The surface this binder covers is a patchwork of loops, helix and strand, where charged side chains sit beside exposed backbone. It belongs to an anti-sigma factor antagonist from Pseudonocardiaceae, and the binder is a nanobody of 122 residues.

Here is the target: MNTFDSSSQLETAESAESASGPNVATAVEWHDRSAVLTVSGEIDMVTAPRFEEALLEALHKEPATLVVDLSGVDFFASAGLSSLVTAYQRTDEHTELRVVATNSATVRPLQVTALDNKIPVHATREEALAA

And here is the starting binder: QVQLVESGGGSVQPGESLRLSCQASGRNSDLSAMAWYRQAPGKQRELVARIRYDGKKFYGDSAWGRFTISRDNTRNTVYLQMTSLNVEDTAVYYCNGVPSSGFFRPNGSSYWGRGTQVTVSS

Predicted complex (target, then binder):
Amino acid sequence: MNTFDSSSQLETAESAESASGPNVATAVEWHDRSAVLTVSGEIDMVTAPRFEEALLEALHKEPATLVVDLSGVDFFASAGLSSLVTAYQRTDEHTELRVVATNSATVRPLQVTALDNKIPVHATREEALAA
Amino acid sequence: QVQLVESGGGSVQPGESLRLSCQASGRNSDLSAMAWYRQAPGKQRELVARIRYDGKKFYGDSAWGRFTISRDNTRNTVYLQMTSLNVEDTAVYYCNGVPSSGFFRPNGSSYWGRGTQVTVSS
Repeated sequence: MNTFDSSSQLETAESAESASGPNVATAVEWHDRSAVLTVSGEIDMVTAPRFEEALLEALHKEPATLVVDLSGVDFFASAGLSSLVTAYQRTDEHTELRVVATNSATVRPLQVTALDNKIPVHATREEALAA
Repeated sequence: QVQLVESGGGSVQPGESLRLSCQASGRNSDLSAMAWYRQAPGKQRELVARIRYDGKKFYGDSAWGRFTISRDNTRNTVYLQMTSLNVEDTAVYYCNGVPSSGFFRPNGSSYWGRGTQVTVSS
């Protein structure tokens, strides 16, 4: 089966999505003028660039609120915190960044670094959207 | 425990201005964020504006271009300067404060004032 090298196969491969690796996945939903970025998996030095790209792409769409839902994240390293700081610094007075964090893997790093003094952290996406 | 006391509400005519104040007092009254919310009759409470200890601000749609939030950290006071008021701005305005521990808890561990009435009518 040698058709894999055809020009049509190359065109198909070029359209390959910029999907997250097996360790992290992201998705964006819109609720009126609020965007919810849902993240699952692990955020470390290898995956943080993808996480940051998703954050900045969502901010580029200029939502009134960006909710970053980390409830599906089971590991959250300092590189992920740096990505949140970058996103926070990119916001202006017409966009508020909010975080959903539900487990110790995400809550504790946010508390230890005091990033929750800058970014509102909520237990549910419903609370974050209603804030 | 922190107390939040609002002042500056009142009755005004459309097009006029008001300045609301909210002073925090008590233990740990250095709040990481302070905010103004409002609730009109028959509506849900909505965020008007939020300001963090470092001065970063956020404005909800209701405040767009007409209201300015500011804070004086030495007096533990937040202000809302409201201009070009209209009848839709009639509401109870509530002060909200987030403690310096810096974490919104699921149980709503922020502090609320009792509110101050703003009425805009001709």

Numbering runs sequentially along each chain, not by an antibody scheme. Every structure and outcome we'll discuss is computed, with nothing measured at the bench.

## Mutant 1: position 52

On this prediction, arginine 52 to tryptophan would make binding stronger. This CDR2 residue gives up a salt bridge with the target's Glu96 but keeps its packing and backbone hydrogen bond at Lys118. Meanwhile, CDR3 gains hydrogen bonds to the target's Asn117 and Val121, which may outweigh the loss. We keep the edit.

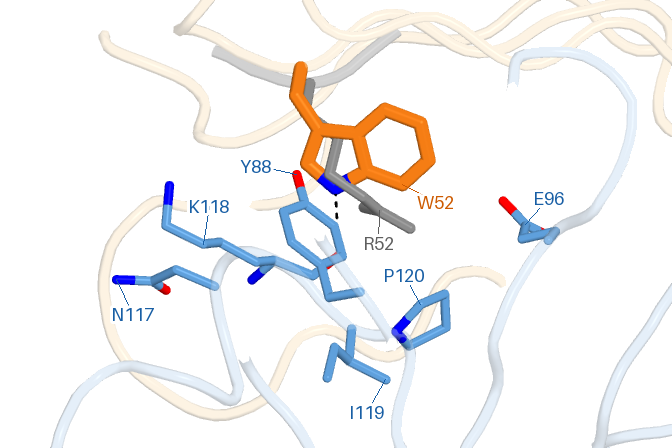
Arginine 52 (gray) to tryptophan (orange), with target residues in blue, including Tyr88, Glu96 and Lys118. Dashes in these pictures mark polar contacts in a single prediction; the text counts only contacts that most of the models share.

## Mutant 2: positions 57, 103 and 104

Lysine 57 to tryptophan, phenylalanine 103 to isoleucine and phenylalanine 104 to methionine are predicted to fall far short of the best design so far. The original residues touch the target's Glu93, Val107, Gln111 and the stretch from Asp116 to Val121. The mutant cannot be placed reliably, so we can't tell which contacts survive.

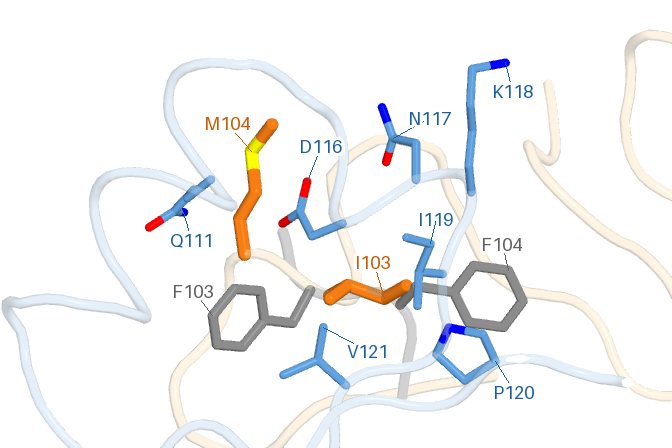
Phenylalanines 103 and 104 to isoleucine and methionine, overlaid on the earlier pose near the target's Asp116 to Val121.

## Mutant 3: position 32

Applied to this binder, serine 32 to asparagine is predicted to be roughly neutral. This CDR1 residue still rests against the target's Asn117 and adds a hydrogen bond to its backbone. But the binder's Ser100 loses its own bond to that residue, perhaps cancelling the gain. Serine stays.

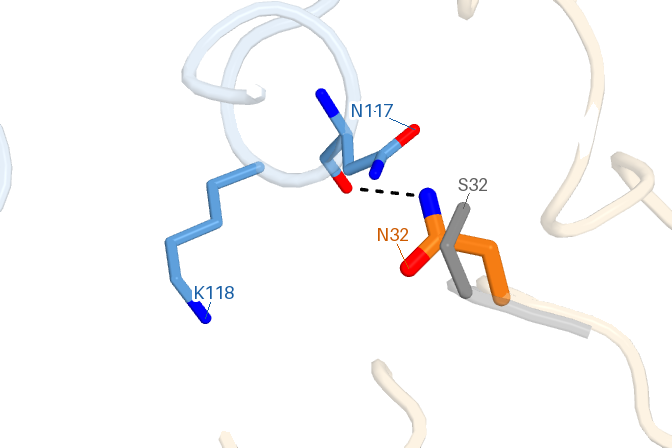
Serine 32 to asparagine, beside the target's Asn117 and Lys118.

## Mutant 4: positions 33, 104 and 105

With alanine 33 to valine, phenylalanine 104 to leucine and arginine 105 to tryptophan, the modelled association seems to improve. Where arginine hardly reached the target, tryptophan takes over from the old phenylalanine, covering the target's Ile119 and Pro120 and bonding to the Asp116 backbone. Leucine lies against the target's Val121 and His122, while valine just grazes Asn117. Broader nonpolar contact may explain the gain, though no edit is isolated. All three go forward.

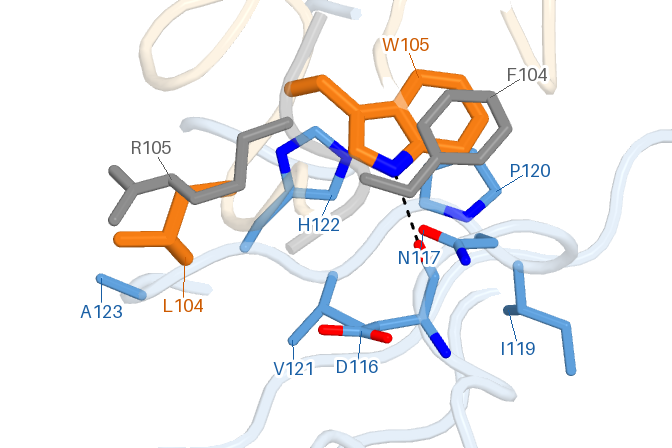
Phenylalanine 104 to leucine and arginine 105 to tryptophan, with the old binder overlaid on the new pose near the target's Ile119 to His122.

## Mutant 5: positions 32, 52 and 106

Let's talk about serine 32 to asparagine, tryptophan 52 to arginine and proline 106 to arginine. Together they hurt predicted binding. The salt bridge from position 52 to the target's Glu96 returns, and new hydrogen bonds reach its Asn117, Ala101 and Val121, while the binder's Ser100 and Leu104 each lose a contact. Undoing the earlier tryptophan gain is a plausible cause.

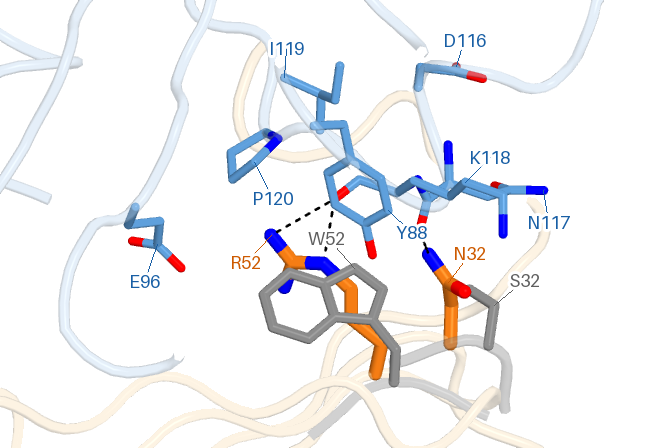
Tryptophan 52 to arginine and serine 32 to asparagine, near the target's Glu96, Asn117 and Lys118.

## Mutant 6: position 58

Phenylalanine 58 to asparagine greatly weakens predicted binding. The ring lies across the target's His94, Thr95 and Glu96. Asparagine bonds to the target backbone at Glu93 and Thr95 but packs only against Glu96, so hydrogen bonds appear a poor substitute for that broad face.

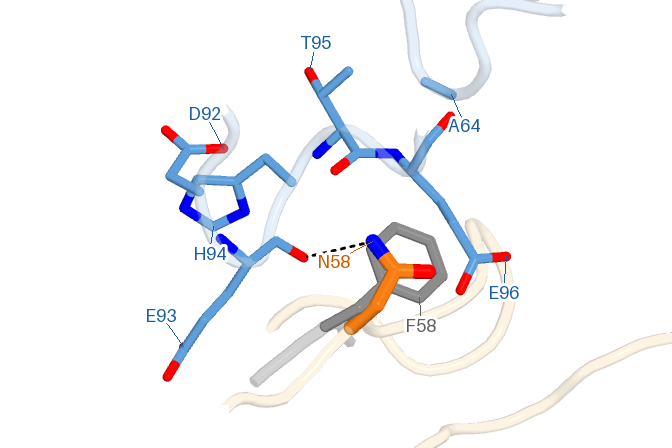
Phenylalanine 58 to asparagine, beside the target's Glu93 to Glu96.

## Mutant 7: positions 56, 58 and 105

By this computation, lysine 56 to phenylalanine, phenylalanine 58 to threonine and tryptophan 105 to isoleucine would make binding much weaker. The lysine hydrogen-bonds to the target's Tyr88 and Thr91, which a phenylalanine side chain cannot do, and both original aromatic rings go too. No dependable pose emerges to help us divide the blame.

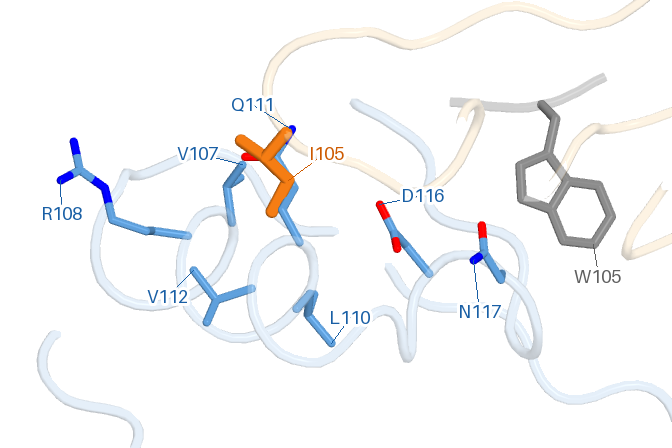
Tryptophan 105 to isoleucine, overlaid on the earlier pose with the target's Val107, Gln111 and Asp116.

## Mutant 8: positions 32, 58 and 104

Serine 32 to alanine, phenylalanine 58 to tryptophan and leucine 104 to proline are predicted to underperform the best design so far by a wide margin. The larger ring keeps the old contacts, but alanine leaves the target's Asn117 and proline scarcely reaches Val121. The binder's Trp105 also loses its hydrogen bond, suggesting that proline's rigid backbone may disturb CDR3.

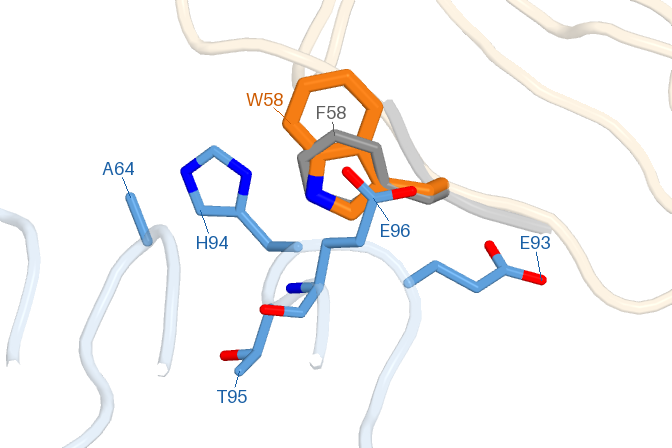
Phenylalanine 58 to tryptophan, beside the target's Glu93 to Glu96.

## Mutant 9: positions 32, 50 and 102

Serine 32 to isoleucine, arginine 50 to leucine and glycine 102 to arginine are predicted to be highly detrimental. The binder docks differently, with isoleucine against the target's Ser78 and no steady partner for the new arginine. Losing the salt bridge from position 50 to the target's Glu96 may contribute, as may losing glycine's flexibility.

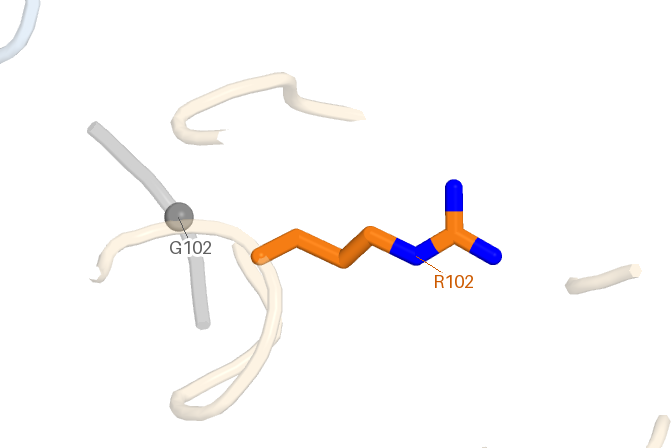
Glycine 102 to arginine, with the old binder overlaid on the new pose and no target residue close enough to draw.

## Mutant 10: position 52

With tryptophan 52 to leucine, the modelled association seems to deteriorate. Both side chains meet the target's Tyr88 and Lys118, but the hydrogen bond to the Lys118 backbone disappears. Arginine and tryptophan both make that bond, so nonpolar packing alone is probably insufficient here.

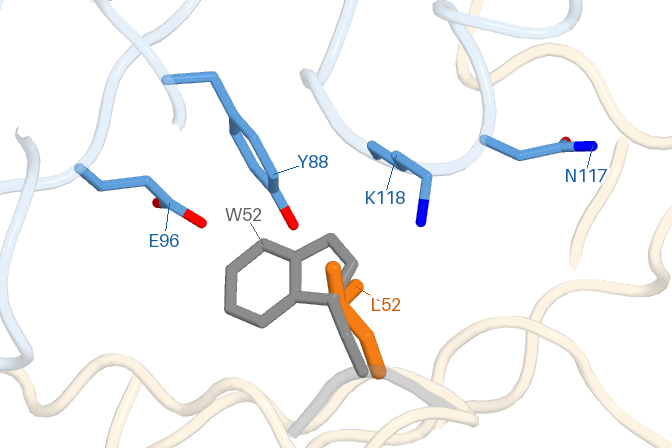
Tryptophan 52 to leucine, near the target's Tyr88 and Lys118.

## Mutant 11: positions 58, 102 and 104

Now consider phenylalanine 58 to isoleucine, glycine 102 to asparagine and leucine 104 to isoleucine. They hurt predicted binding badly. Position 58 loses its packing against the target's His94 and Thr95, position 104 loses Val121, and position 102 stays peripheral. Both isoleucines are still hydrophobic, so shape may be the problem.

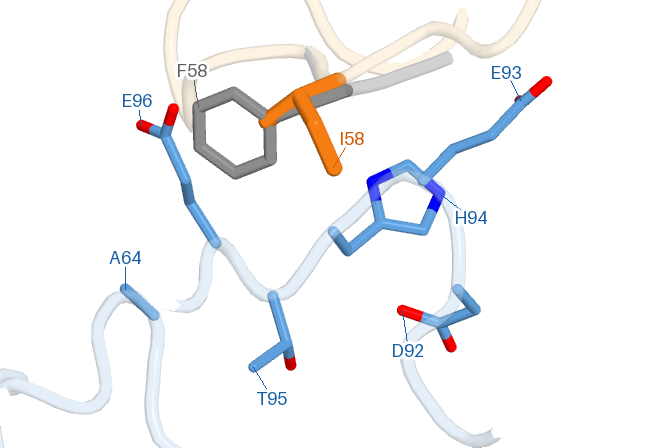
Phenylalanine 58 to isoleucine, beside the target's Glu93 to Glu96.

## Mutant 12: positions 100, 103 and 105

Serine 100 to glutamine, phenylalanine 103 to isoleucine and tryptophan 105 to asparagine sharply weaken computed binding. The pose shifts, and glutamine touches the target's Asn117 without the old hydrogen bond. Isoleucine misses the target's Val107, Gln111 and Val121, and asparagine finds no lasting contact. CDR3 seems to have lost too much packing surface.

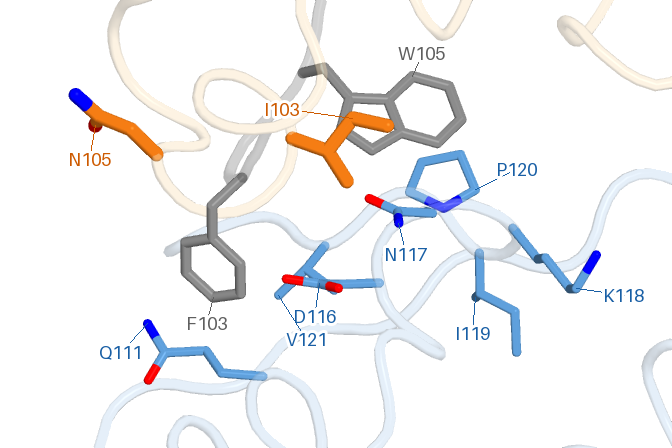
Phenylalanine 103 to isoleucine and tryptophan 105 to asparagine, near the target's Gln111 and Asp116 to Val121.

## Mutant 13: position 103

On this prediction, phenylalanine 103 to aspartate would make binding weaker. The ring sits among the target's Val107, Gln111, Asp116 and Val121, whereas aspartate only brushes Asp116, another negative charge. The binder's Leu104 picks up some of the vacated contacts, apparently without making up the loss.

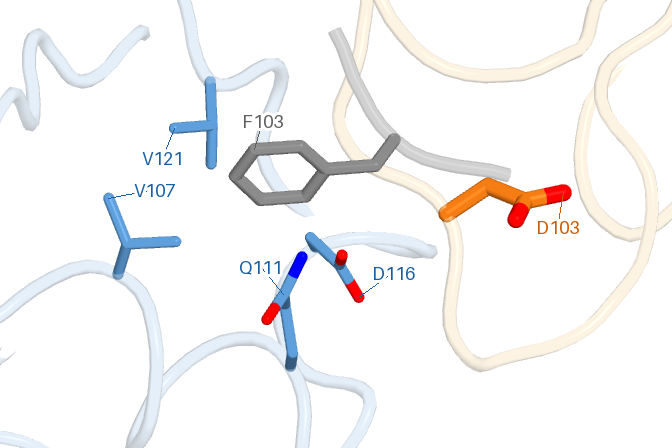
Phenylalanine 103 to aspartate, with the target's Val107, Gln111, Asp116 and Val121.

## Mutant 14: position 58

Phenylalanine 58 to leucine is expected to underperform the best design so far. Leucine reaches the same target residues, His94, Thr95 and Glu96, so those contacts don't explain the drop. A flat ring may simply fit better, although leucine costs less than asparagine does.

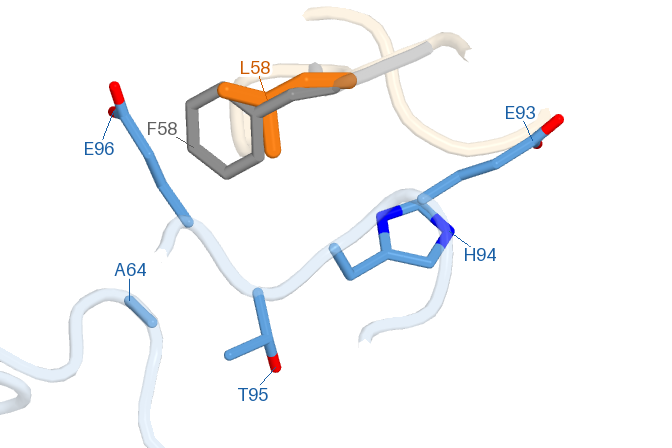
Phenylalanine 58 to leucine, beside the target's His94, Thr95 and Glu96.

## Mutant 15: positions 50, 56 and 58

Applied together, arginine 50 to lysine, lysine 56 to arginine and phenylalanine 58 to leucine are predicted to be very damaging. The original trio engages the target's Tyr88, Thr91 and His94 to Glu96, but the mutant has no trustworthy pose. Leucine alone costs less, suggesting that preserving charge at the other two positions is not enough.

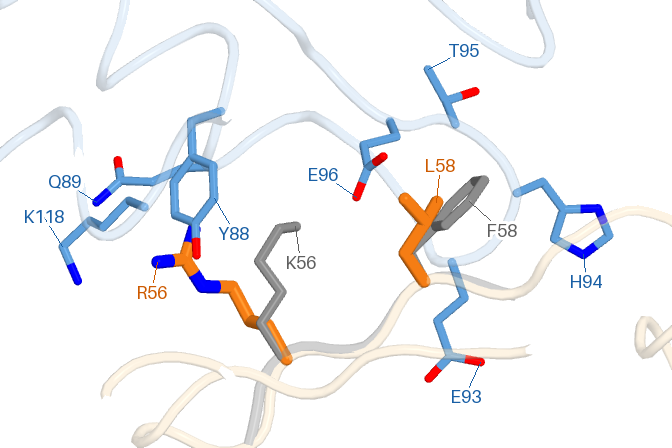
Lysine 56 to arginine and phenylalanine 58 to leucine, overlaid on the earlier pose near the target's Tyr88 and Glu93 to Glu96.

## Mutant 16: position 28

With asparagine 28 to aspartate, the modelled association seems to hold. Neither residue has a steady contact with the target, which probably explains why the added charge matters little. We keep asparagine.

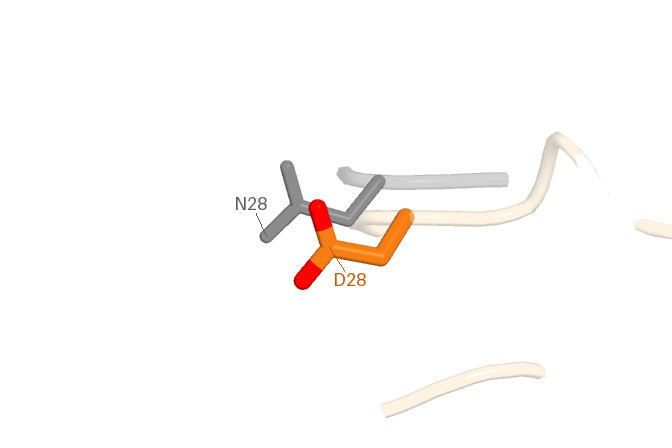
Asparagine 28 to aspartate, with no target residue close enough to draw.

## Mutant 17: position 32

Let's return to serine 32 to asparagine. This time it helps predicted binding, and we keep it. Asparagine again bonds to the backbone of the target's Asn117, but now the binder's Ser100 retains its own bond. That may explain the difference, even though the binder's Lys56 and Trp105 each lose a contact.

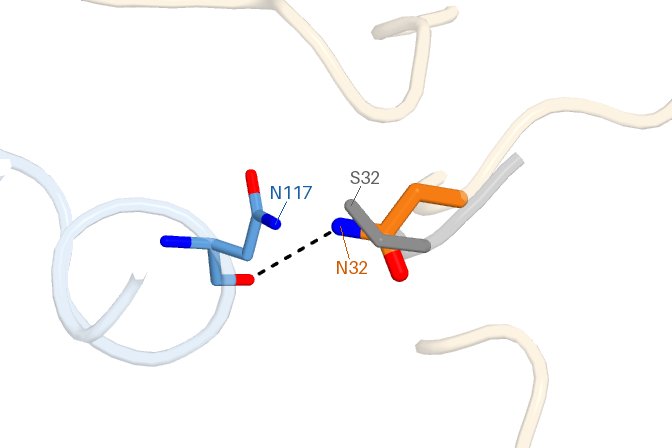
Serine 32 to asparagine, beside the target's Asn117.

## Mutant 18: positions 100, 101 and 108

Serine 100 to alanine, serine 101 to glycine and glycine 108 to serine strengthen predicted binding, and all three stay. The backbone hydrogen bond to the target's Asn117 passes from position 100 to 101, and the new serine grazes the target's Val121. As the pose shifts, the binder's Phe103 moves onto the target's Pro120, and the binder's Leu104 reaches the target's Gln111. Relocating a glycine may let the loop settle differently, but we can't credit one edit.

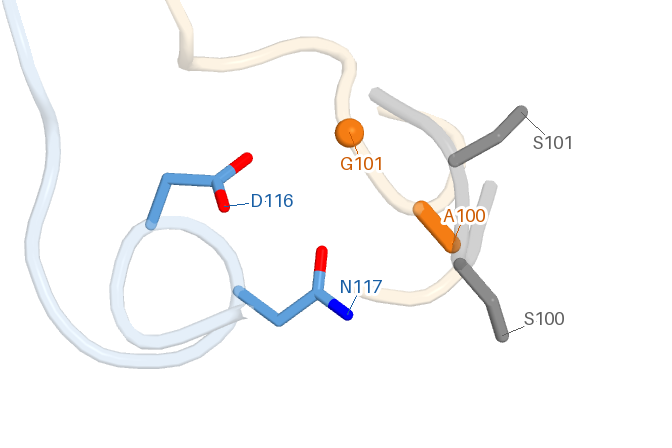
Serine 101 to glycine and serine 100 to alanine, near the target's Asp116 and Asn117.

## What this target wants

That last mutant is the best overall, with a confidently modelled interface and far better predicted binding than the start. It carries Asn32, Val33, Trp52, Ala100, Gly101, Leu104, Trp105 and Ser108.

Here is its sequence: QVQLVESGGGSVQPGESLRLSCQASGRNSDLNVMAWYRQAPGKQRELVARIWYDGKKFYGDSAWGRFTISRDNTRNTVYLQMTSLNVEDTAVYYCNGVPAGGFLWPNSSSYWGRGTQVTVSS

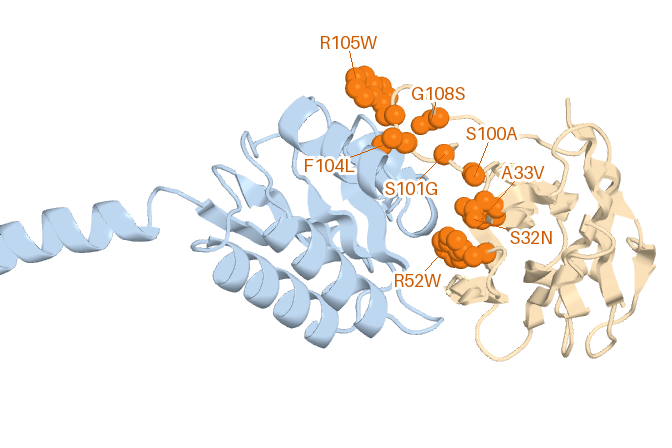
The final complex, with the target pale blue, the binder pale orange and the changed side chains as orange spheres.

In CDR2, the predictions favor phenylalanine at 58, lying across the target's His94 to Glu96, and tryptophan at 52, which both packs and hydrogen-bonds at the target's Lys118. Around them, the binder keeps Arg50 and Lys56 as polar partners for the target's Glu96 and Thr91.

In CDR3, they favor large hydrophobic side chains at 103 to 105, covering the target's Val107, Pro120, Val121 and Ala123. They also favor hydrogen bonds to the target's Asn117 from the CDR3 backbone and from asparagine at 32, whose benefit depends on the surrounding sequence.

They argue against smaller or polar replacements at 58, leucine at 52 and a negative charge at 103, and, less directly, against proline at 104 or replacing the binder's Arg50 and Lys56. On this surface, added hydrogen bonds seem to pay when the main aromatic packing stays in place.